Researcher: The target is an Rha family transcriptional regulator from Flavobacteriaceae, possibly just one domain: MATMDITLINDCITSRDLAEFTRKRHSDVLRDIREMEKSWKNYTKRSFSLSDYNDRTGRKQPMYKLEKREILFILSKYDDELRAMIIIRLDHLEQKEKERVRIMEIELSYVDNRSDIEERHPKRKW

The starting antibody Fv, numbered sequentially along each chain: VH: EVQLVESGGGLIQPGGSLRLSCAASGFTISSYSMSWVRQAPGKGLEWVSVITGGGITYYADSVKGRFTISRDNSKNTLYLQMSSLRAEDTAVYYCAREHLNSLAYWGQGTMVTVSS VL: DIQMTQSPFTLSASVGDRVTITCRASQSDYPFLNWYQQKPGKAPKLLIYAVDRLQSGVPSRFSGSESGTDFTLTISSLQPEDFATYYCQQDSNNRFTFGQGTKVEIK

Predicted structure:
């Protein structure tokens, strides 16, 4: 399966694009997306967007129009490497947030201590 | 507002021919797939035919070779030319506009009775 | 062509009842199914498209679901205006197929 760079997704992608990317029949992709939509709706309260395209006969056929987060949710089913990369990136961002909060707590403690020190023993300011 | 109005139904003898019309308003007929659906008295719905936006036609096996779906884009009108009519073709005939593989807009129907 | 089998053929119910209608497809290569309501002397009206999406103006008491080749229309609390005949439909290779219909009658 081809690797997609998730940082470069700027626009919506269709279920037809996903079928080409994954080399699956569009009908199979549509079924998979609808099944995955059940979980998506349960947690986000939003349905995927349905749109249409013209087939070779000029008949309008249904497809999904998916935004970045929906694309990542769906593609993680088909691409174990992508799913692993998403999990690792989440862990990294959580570690960064924990460190940022820890730094903020130290800074707040320093400001509180500085206020107490300045009231008792005013410091020369630099 | 989307509107579909069928006409041309009536009483016809077996083996006869009849042309149904469906006048469309509120949209351009050539931009959508258009279908005919029929319903025999007291019976369920039976799809008859479709013409795609690109002009490609498909038919139910029960009518293939006897019915011809067409349209006149300048009159914004859908047609069903029926020939070699049989008693089992007796039904109310609806025209309908497709949306997402469903039939979202329907006409009121026109009755075709095939009887000796 | 795909065959659609609806059950029950006729259903007797009272206002306020939960009503369930089932449609079974003979094959499930096609991912979407639609539901229609028809009252006597009137054209059918689209209720639900794409298995579970409500058409504009359709009350939220109507819902659709699926499991395999079985599709279900549910009316959570039947109202007087819901006594009608209901049809399922699928698109199969540019041919539409309807179920036989389910008549919902006053008990």
């Amino acid at each position: 399966m081809a690797t997609m760079d998730i940082t470069l997704i700027n626009d919506c992608i269709t279920s037809r694009d996903l079928a080409e990317f994954t080399r699956k029949r569009h009908s199979d992709v549509l079924r998979d997306i609808r099944e995955m939509e059940k979980s998506w709706k349960n947690y986000t309260k939003r349905s995927f967007s349905l749109s249409d395209y013209n087939d070779r006969t000029g008949r309008k056929q249904p497809m999904y129009k998916l935004e970045k987060r929906e694309i990542l949710f769906i593609l993680s089913k088909y691409d174990d490497e992508l799913r692993a990369m998403i999990i690792i990136r989440l862990d990294h961002l959580e570690q960064k947030e924990k460190e940022r909060v820890r730094i903020m707590e130290i800074e707040l403690s320093y400001v509180d201590n500085r206020s107490d020190i300045e009231e008792r023993h005013p410091k020369r300011k630099w | 507002e989307v509107q579909l109005v069928e006409s041309g139904g009536g009483l016809i003898q077996p083996g006869g021919s009849l042309r149904l019309s469906c006048a469309a308003s509120g949209f351009t007929i050539s931009s959508y797939s258009m279908s005919w659906v029929r319903q025999a008295p007291g019976k369920g719905l039976e799809w008859v035919s479709v013409i795609t936006g690109g002009g490609i036609t498909y038919y139910a096996d029960s009518v293939k070779g006897r019915f011809t779906i067409s349209r006149d884009n300048s009159k914004n009108t859908l047609y069903l030319q029926m020939s070699s009519l049989r008693a089992e073709d007796t039904a109310v005939y609806y025209c309908a506009r497709e949306h997402l593989n469903s039939l979202a807009y329907w006409g009121q129907g026109t009755m075709v009775t095939v009887s000796s | 062509d795909i065959q659609m089998t609806q059950s029950p053929f006729t259903l007797s119910a009272s206002v306020g009842d939960r009503v369930t209608i089932t449609c079974r497809a003979s094959q499930s290569d096609y991912p979407f199914l639609n539901w229609y309501q028809q009252k006597p002397g009137k054209a059918p009206k689209l209720l639900i498209y794409a298995v579970d999406r409500l058409q504009s103006g359709v009350p939220s008491r109507f819902s659709g679901s699926e499991s395999g080749t079985d599709f279900t229309l549910t009316i959570s609390s039947l109202q007087p205006e819901d006594f009608a005949t209901y049809y399922c439909q699928q698109d199969s290779n540019n041919r539409f197929t309807f179920g036989q219909g389910t008549k919902v009658e006053i008990k």

Modeller: Every structure and outcome here is a computed prediction, with no laboratory measurement behind it.

Researcher: Heavy Ser33 grazes target Arg59 and Lys60, while light Pro31 rests on target Leu30 and hydrogen-bonds through its backbone to Arg34. Is predicted binding enhanced by heavy S33Y with light P31E?

Modeller: No, greatly diminished, with no reliable pose. Tyrosine may crowd the interface, or losing proline may loosen CDR-L1.

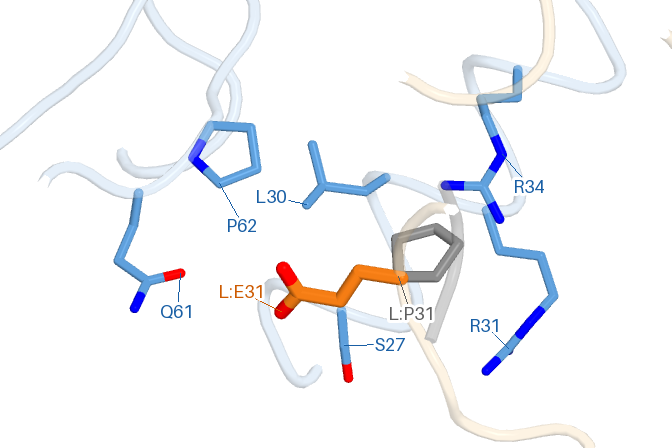
Light P31E near target Leu30, Arg31 and Arg34, with the old side chain gray, the new orange and the target blue. Each close-up shows one of several predicted models, with close polar atoms joined by dashes; the text goes by what most predictions agree on, which may be fewer bonds.

Researcher: In CDR-H1, Ser31 only brushes target Lys60, and Tyr32 has no steady contact. Where does heavy S31D with Y32D stand in predicted binding?

Modeller: Ahead, so it becomes the reference. Heavy Asp31 makes a backbone hydrogen bond to target Lys60, and heavy Asp32 forms a salt bridge with it. Pairing this underused positive charge probably helps.

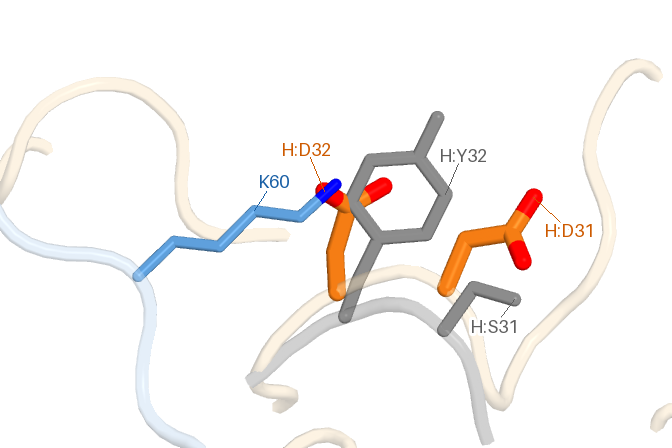
Heavy S31D and Y32D beside target Lys60.

Researcher: Heavy Gly54 skims target Thr57 and Gly58, and light Phe32 packs against target Arg34 and Pro62. Tell me whether heavy G54A with light F32H affects modelled binding.

Modeller: It seems to: binding weakens sharply, and no pose is dependable. The CDR-H2 turn may need glycine's flexibility, or histidine may be too polar for this patch.

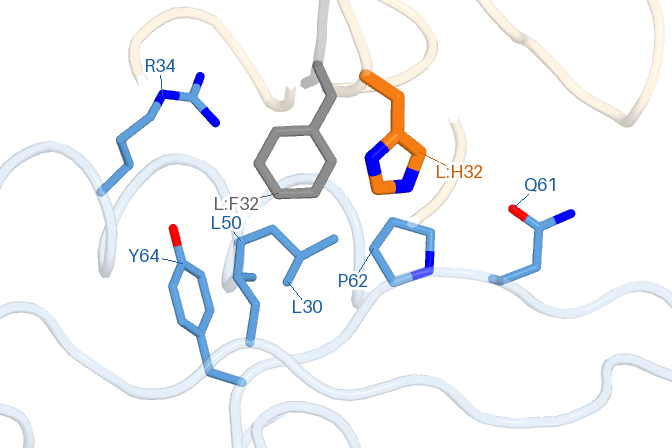
Light F32H laid onto the earlier pose, near target Leu30, Arg34 and Pro62.

Researcher: Heavy Leu100, in CDR-H3, lies against target Pro62. Does heavy L100S, with G54L at that same glycine, enhance predicted binding?

Modeller: No, it falls steeply, with no trustworthy pose. Serine gives up hydrophobic surface, though replacing the glycine could again be responsible.

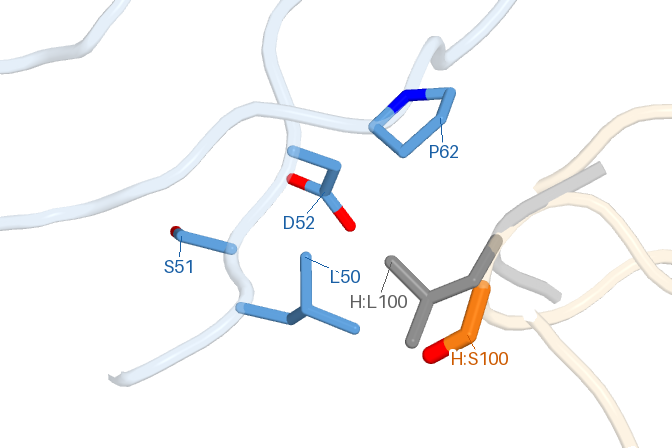
Heavy L100S laid onto the earlier pose, near target Leu50 and Pro62.

Researcher: Heavy Gly53 lightly touches target Gly58. Where does heavy G53S rank when paired with light F32Y, at the ring contacting target Arg34 and Pro62?

Modeller: Far behind the reference in predicted binding, without a convincing pose. Both swaps add a hydroxyl, perhaps where there is no room or partner for one.

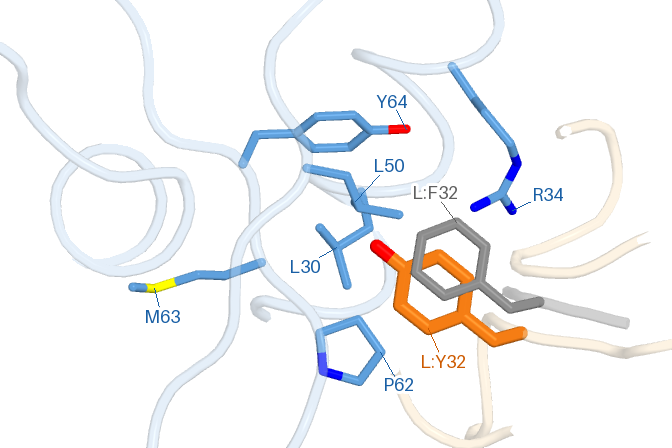
Light F32Y near target Leu30, Arg34, Pro62 and Tyr64.

Researcher: Heavy Asn101 hydrogen-bonds to target Gln61 and touches Pro62. Light Arg53 pairs with target Glu37, bonds to the Phe48 backbone and leans on Leu50. Do heavy N101G and light R53L affect computed binding?

Modeller: They seem to: it weakens greatly, leaving no credible pose. Neither replacement side chain can supply those polar bonds, a likely cost.

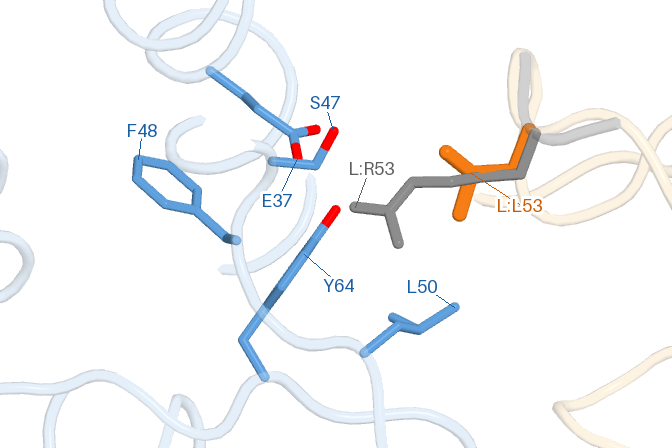
Light R53L near target Glu37, Phe48 and Leu50.

Researcher: Light Pro31 and Phe32 together cover target Leu30, Arg34 and Pro62. Is predicted binding enhanced by light P31S with F32I?

Modeller: No, much diminished, and the placement is uncertain. Losing both rings plausibly spoils the fit of CDR-L1 against the target helix.

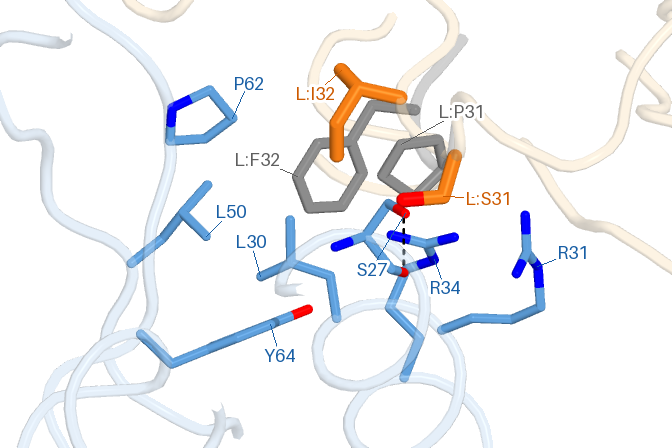
Light P31S and F32I near target Leu30, Arg34 and Pro62.

Researcher: Light Asp52 sits near the like-charged target Glu37, and light Asn94 packs against and hydrogen-bonds to target Arg59. Where does light D52W with N94W stand?

Modeller: Behind the reference in modelled binding, and in a different pose. Light Trp52 has no lasting contact, while light Trp94 meets target Arg46 and Glu67. The original arrangement may not accommodate this much bulk.

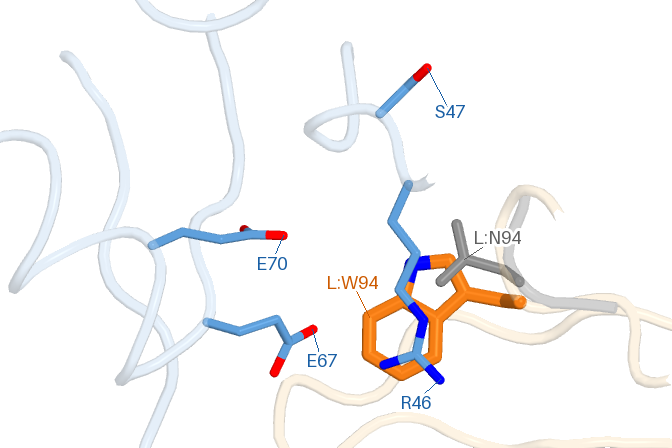
Light N94W near target Arg46 and Glu67, with the old binder laid onto the new pose.

Researcher: Light Asp29 forms a salt bridge with target Arg25, and light Phe32 still contacts target Arg34 and Pro62. Tell me whether light D29W with F32W affects predicted binding.

Modeller: It doesn't appear to, so the reference stays. Light Trp29 makes a backbone hydrogen bond to target Arg31, and light Trp32 packs against target Leu30, Pro62 and Tyr64. A large, mostly nonpolar ring seems acceptable there, although gains and losses might cancel.

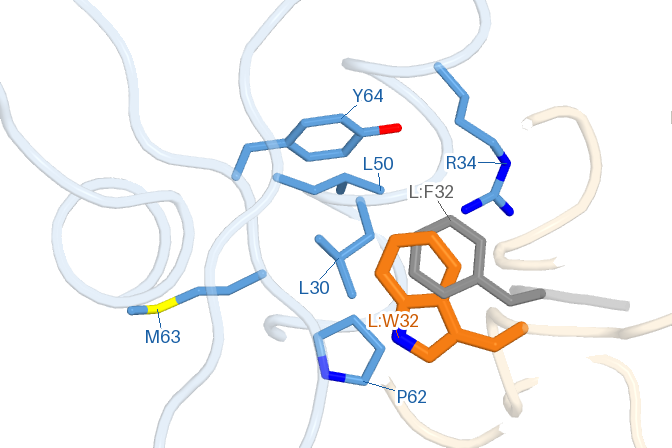
Light F32W near target Leu30, Pro62 and Tyr64.

Researcher: Heavy Ile56 rests on target Thr57, and light Asp91, in CDR-L3, forms a salt bridge with target Arg59. Do heavy I56S and light D91L enhance predicted binding?

Modeller: Yes, greatly, making this the reference. Heavy Ser56 keeps the Thr57 contact. Light Leu91 and heavy Val50 now pack against target Arg59, though light Asn94 loses its hydrogen bond there. Heavy Gly54 gains a backbone bond to target Gly58, and heavy Leu100 reaches target Leu50. With heavy Glu98 already pairing its charge, the arginine may prefer nonpolar cover to a second acid, but neither swap is isolated.

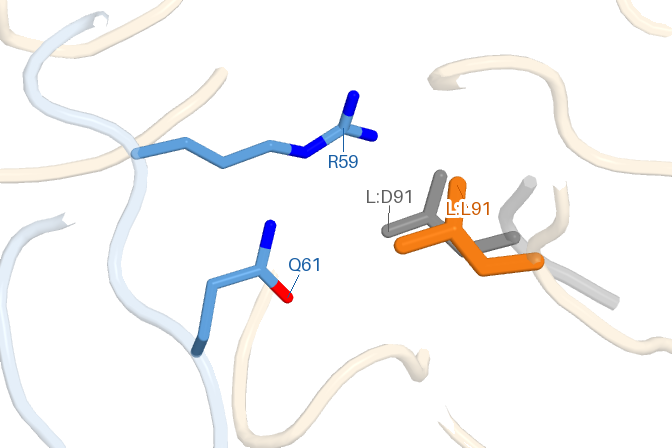
Light D91L beside target Arg59 and Gln61.

Researcher: Heavy Thr52 bonds to the target Thr57 backbone and packs against Thr57 and Arg59. Heavy Ser33 hardly reaches target Arg59 and Lys60. Where does heavy S33W with T52Y stand?

Modeller: Far behind the reference in predicted binding, with no settled pose. Two big aromatics probably overcrowd this close approach.

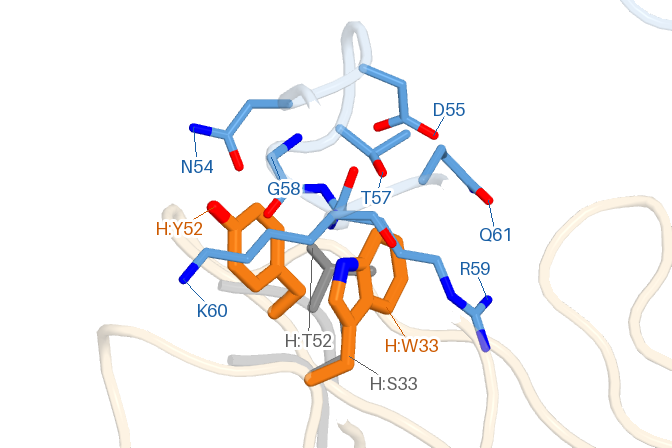
Heavy T52Y and S33W laid onto the earlier pose, near target Thr57, Arg59 and Lys60.

Researcher: Heavy Leu100 covers target Leu50 and Pro62, and light Val51 touches target Arg34. Does heavy L100R with light V51E affect modelled binding?

Modeller: It seems to: binding weakens sharply. Yet heavy Arg100 forms a salt bridge with target Asp52, and light Glu51 another with target Arg34. Heavy Gly54 loses its backbone bond, and light Gln27 and Tyr30 lose packing. The new charge pairs may not repay their desolvation and the disturbed fit.

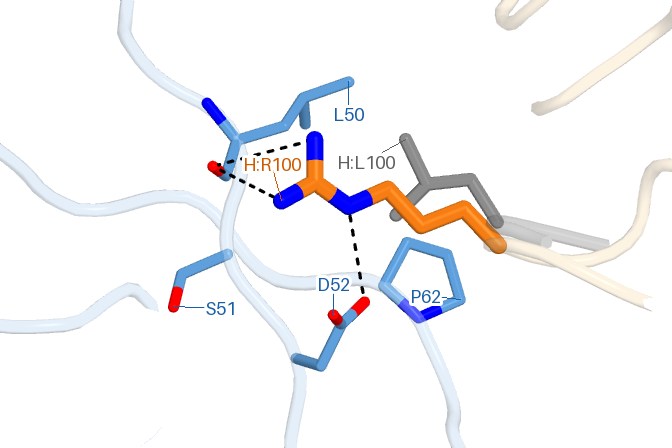
Heavy L100R near target Leu50, Asp52 and Pro62.

Researcher: Heavy Val50 packs against target Arg59, while heavy Glu98 pairs with its charge. Is predicted binding enhanced by heavy V50I with E98L?

Modeller: No, greatly diminished, with no dependable pose. With light Asp91 already gone, this removes the arginine's remaining acidic partner, a likely problem, though isoleucine could also crowd it.

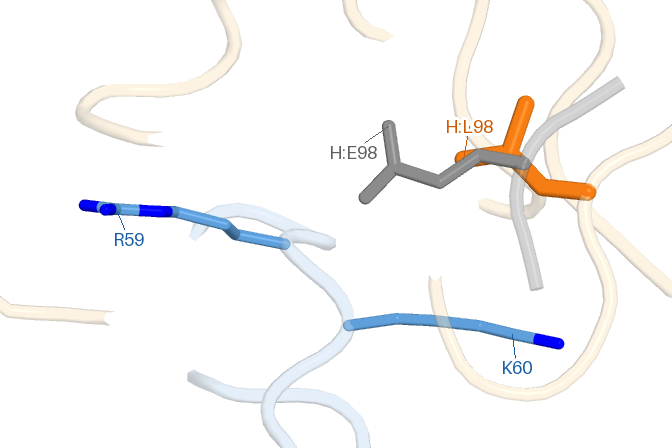
Heavy E98L beside target Arg59 and Lys60.

Researcher: Heavy Gly53 now bonds backbone to backbone with target Gly58. Light Asp52 pairs with target Lys41 while sitting near Glu37. Where does heavy G53S with light D52N stand?

Modeller: Behind the reference in predicted binding. Heavy Ser53 still bonds to the target Gly58 backbone, but heavy Thr52 loses its packing on target Thr57. Light Asn52 only grazes target Arg34 and Glu37, so the lost salt bridge may outweigh any relieved repulsion.

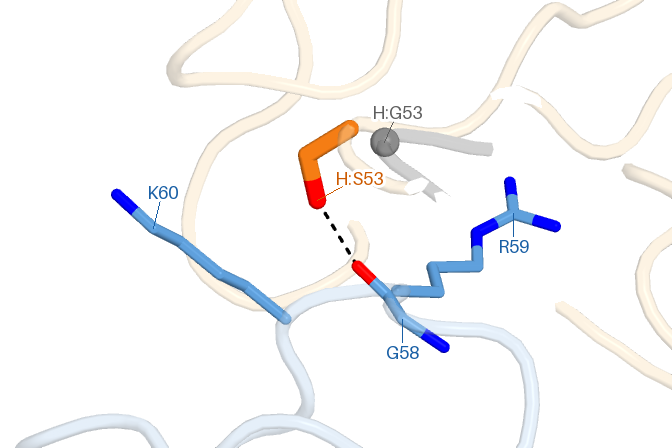
Heavy G53S near target Gly58, Arg59 and Lys60.

Researcher: Heavy Asp31 makes its backbone bond to target Lys60, and heavy Ser56 touches target Thr57. Tell me whether heavy D31S with S56I affects computed binding.

Modeller: It seems to: binding drops steeply, with no reliable pose. At least one of these earlier swaps apparently matters in this background. The contacts don't explain why, since the starting design docks with both restored residues.

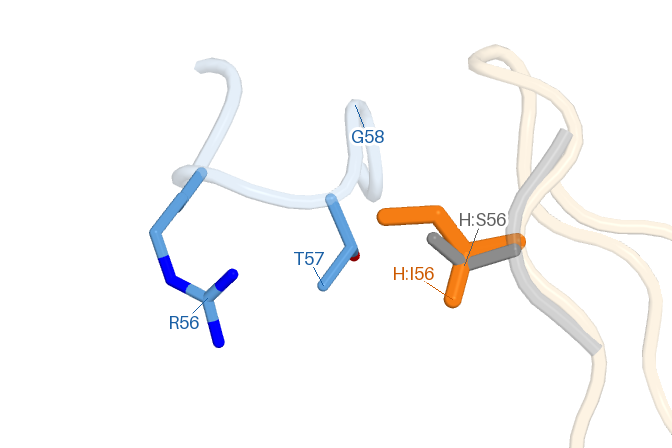
Heavy S56I laid onto the earlier pose, near target Thr57 and Gly58.

Researcher: Which design is best overall?

Modeller: The one carrying heavy S31D, Y32D and I56S with light D91L. Its predicted binding is far better than the start's, with moderate confidence in the interface: VH: EVQLVESGGGLIQPGGSLRLSCAASGFTISDDSMSWVRQAPGKGLEWVSVITGGGSTYYADSVKGRFTISRDNSKNTLYLQMSSLRAEDTAVYYCAREHLNSLAYWGQGTMVTVSS VL: DIQMTQSPFTLSASVGDRVTITCRASQSDYPFLNWYQQKPGKAPKLLIYAVDRLQSGVPSRFSGSESGTDFTLTISSLQPEDFATYYCQQLSNNRFTFGQGTKVEIK

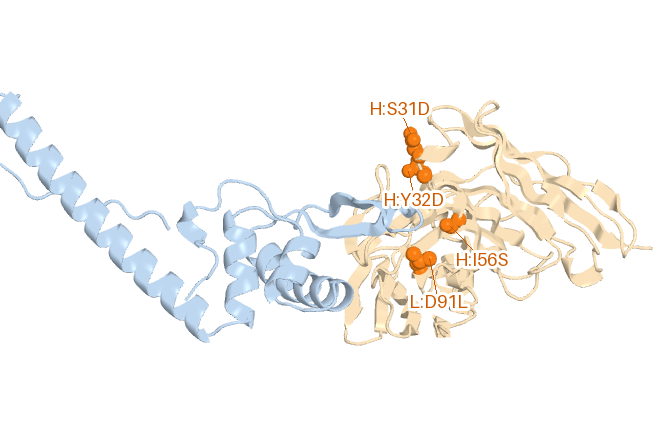
The final complex, with the target pale blue, the binder pale orange and the changed side chains as orange spheres.

Researcher: What does this target want from a binder?

Modeller: The predictions favor a close fit along target Thr57 to Pro62. That means acids at heavy 31 and 32 near target Lys60, and one acid, heavy Glu98, at target Arg59, flanked by nonpolar heavy Val50 and light Leu91. Heavy Ser33, Thr52, Gly53, Gly54 and Ser56 stay small, and heavy Asn101 bonds to target Gln61.

Around target Leu30, Leu50 and Pro62, they favor heavy Leu100, light Pro31, and phenylalanine or tryptophan at light 32. Light Asp52 and Arg53 complement target Lys41 and Glu37.

They disfavor bulk near the target's Thr57 to Lys60 stretch, polar replacements at the hydrophobic contacts, and stripping away charge partners. Because the swaps come in pairs, each single-position preference remains an inference.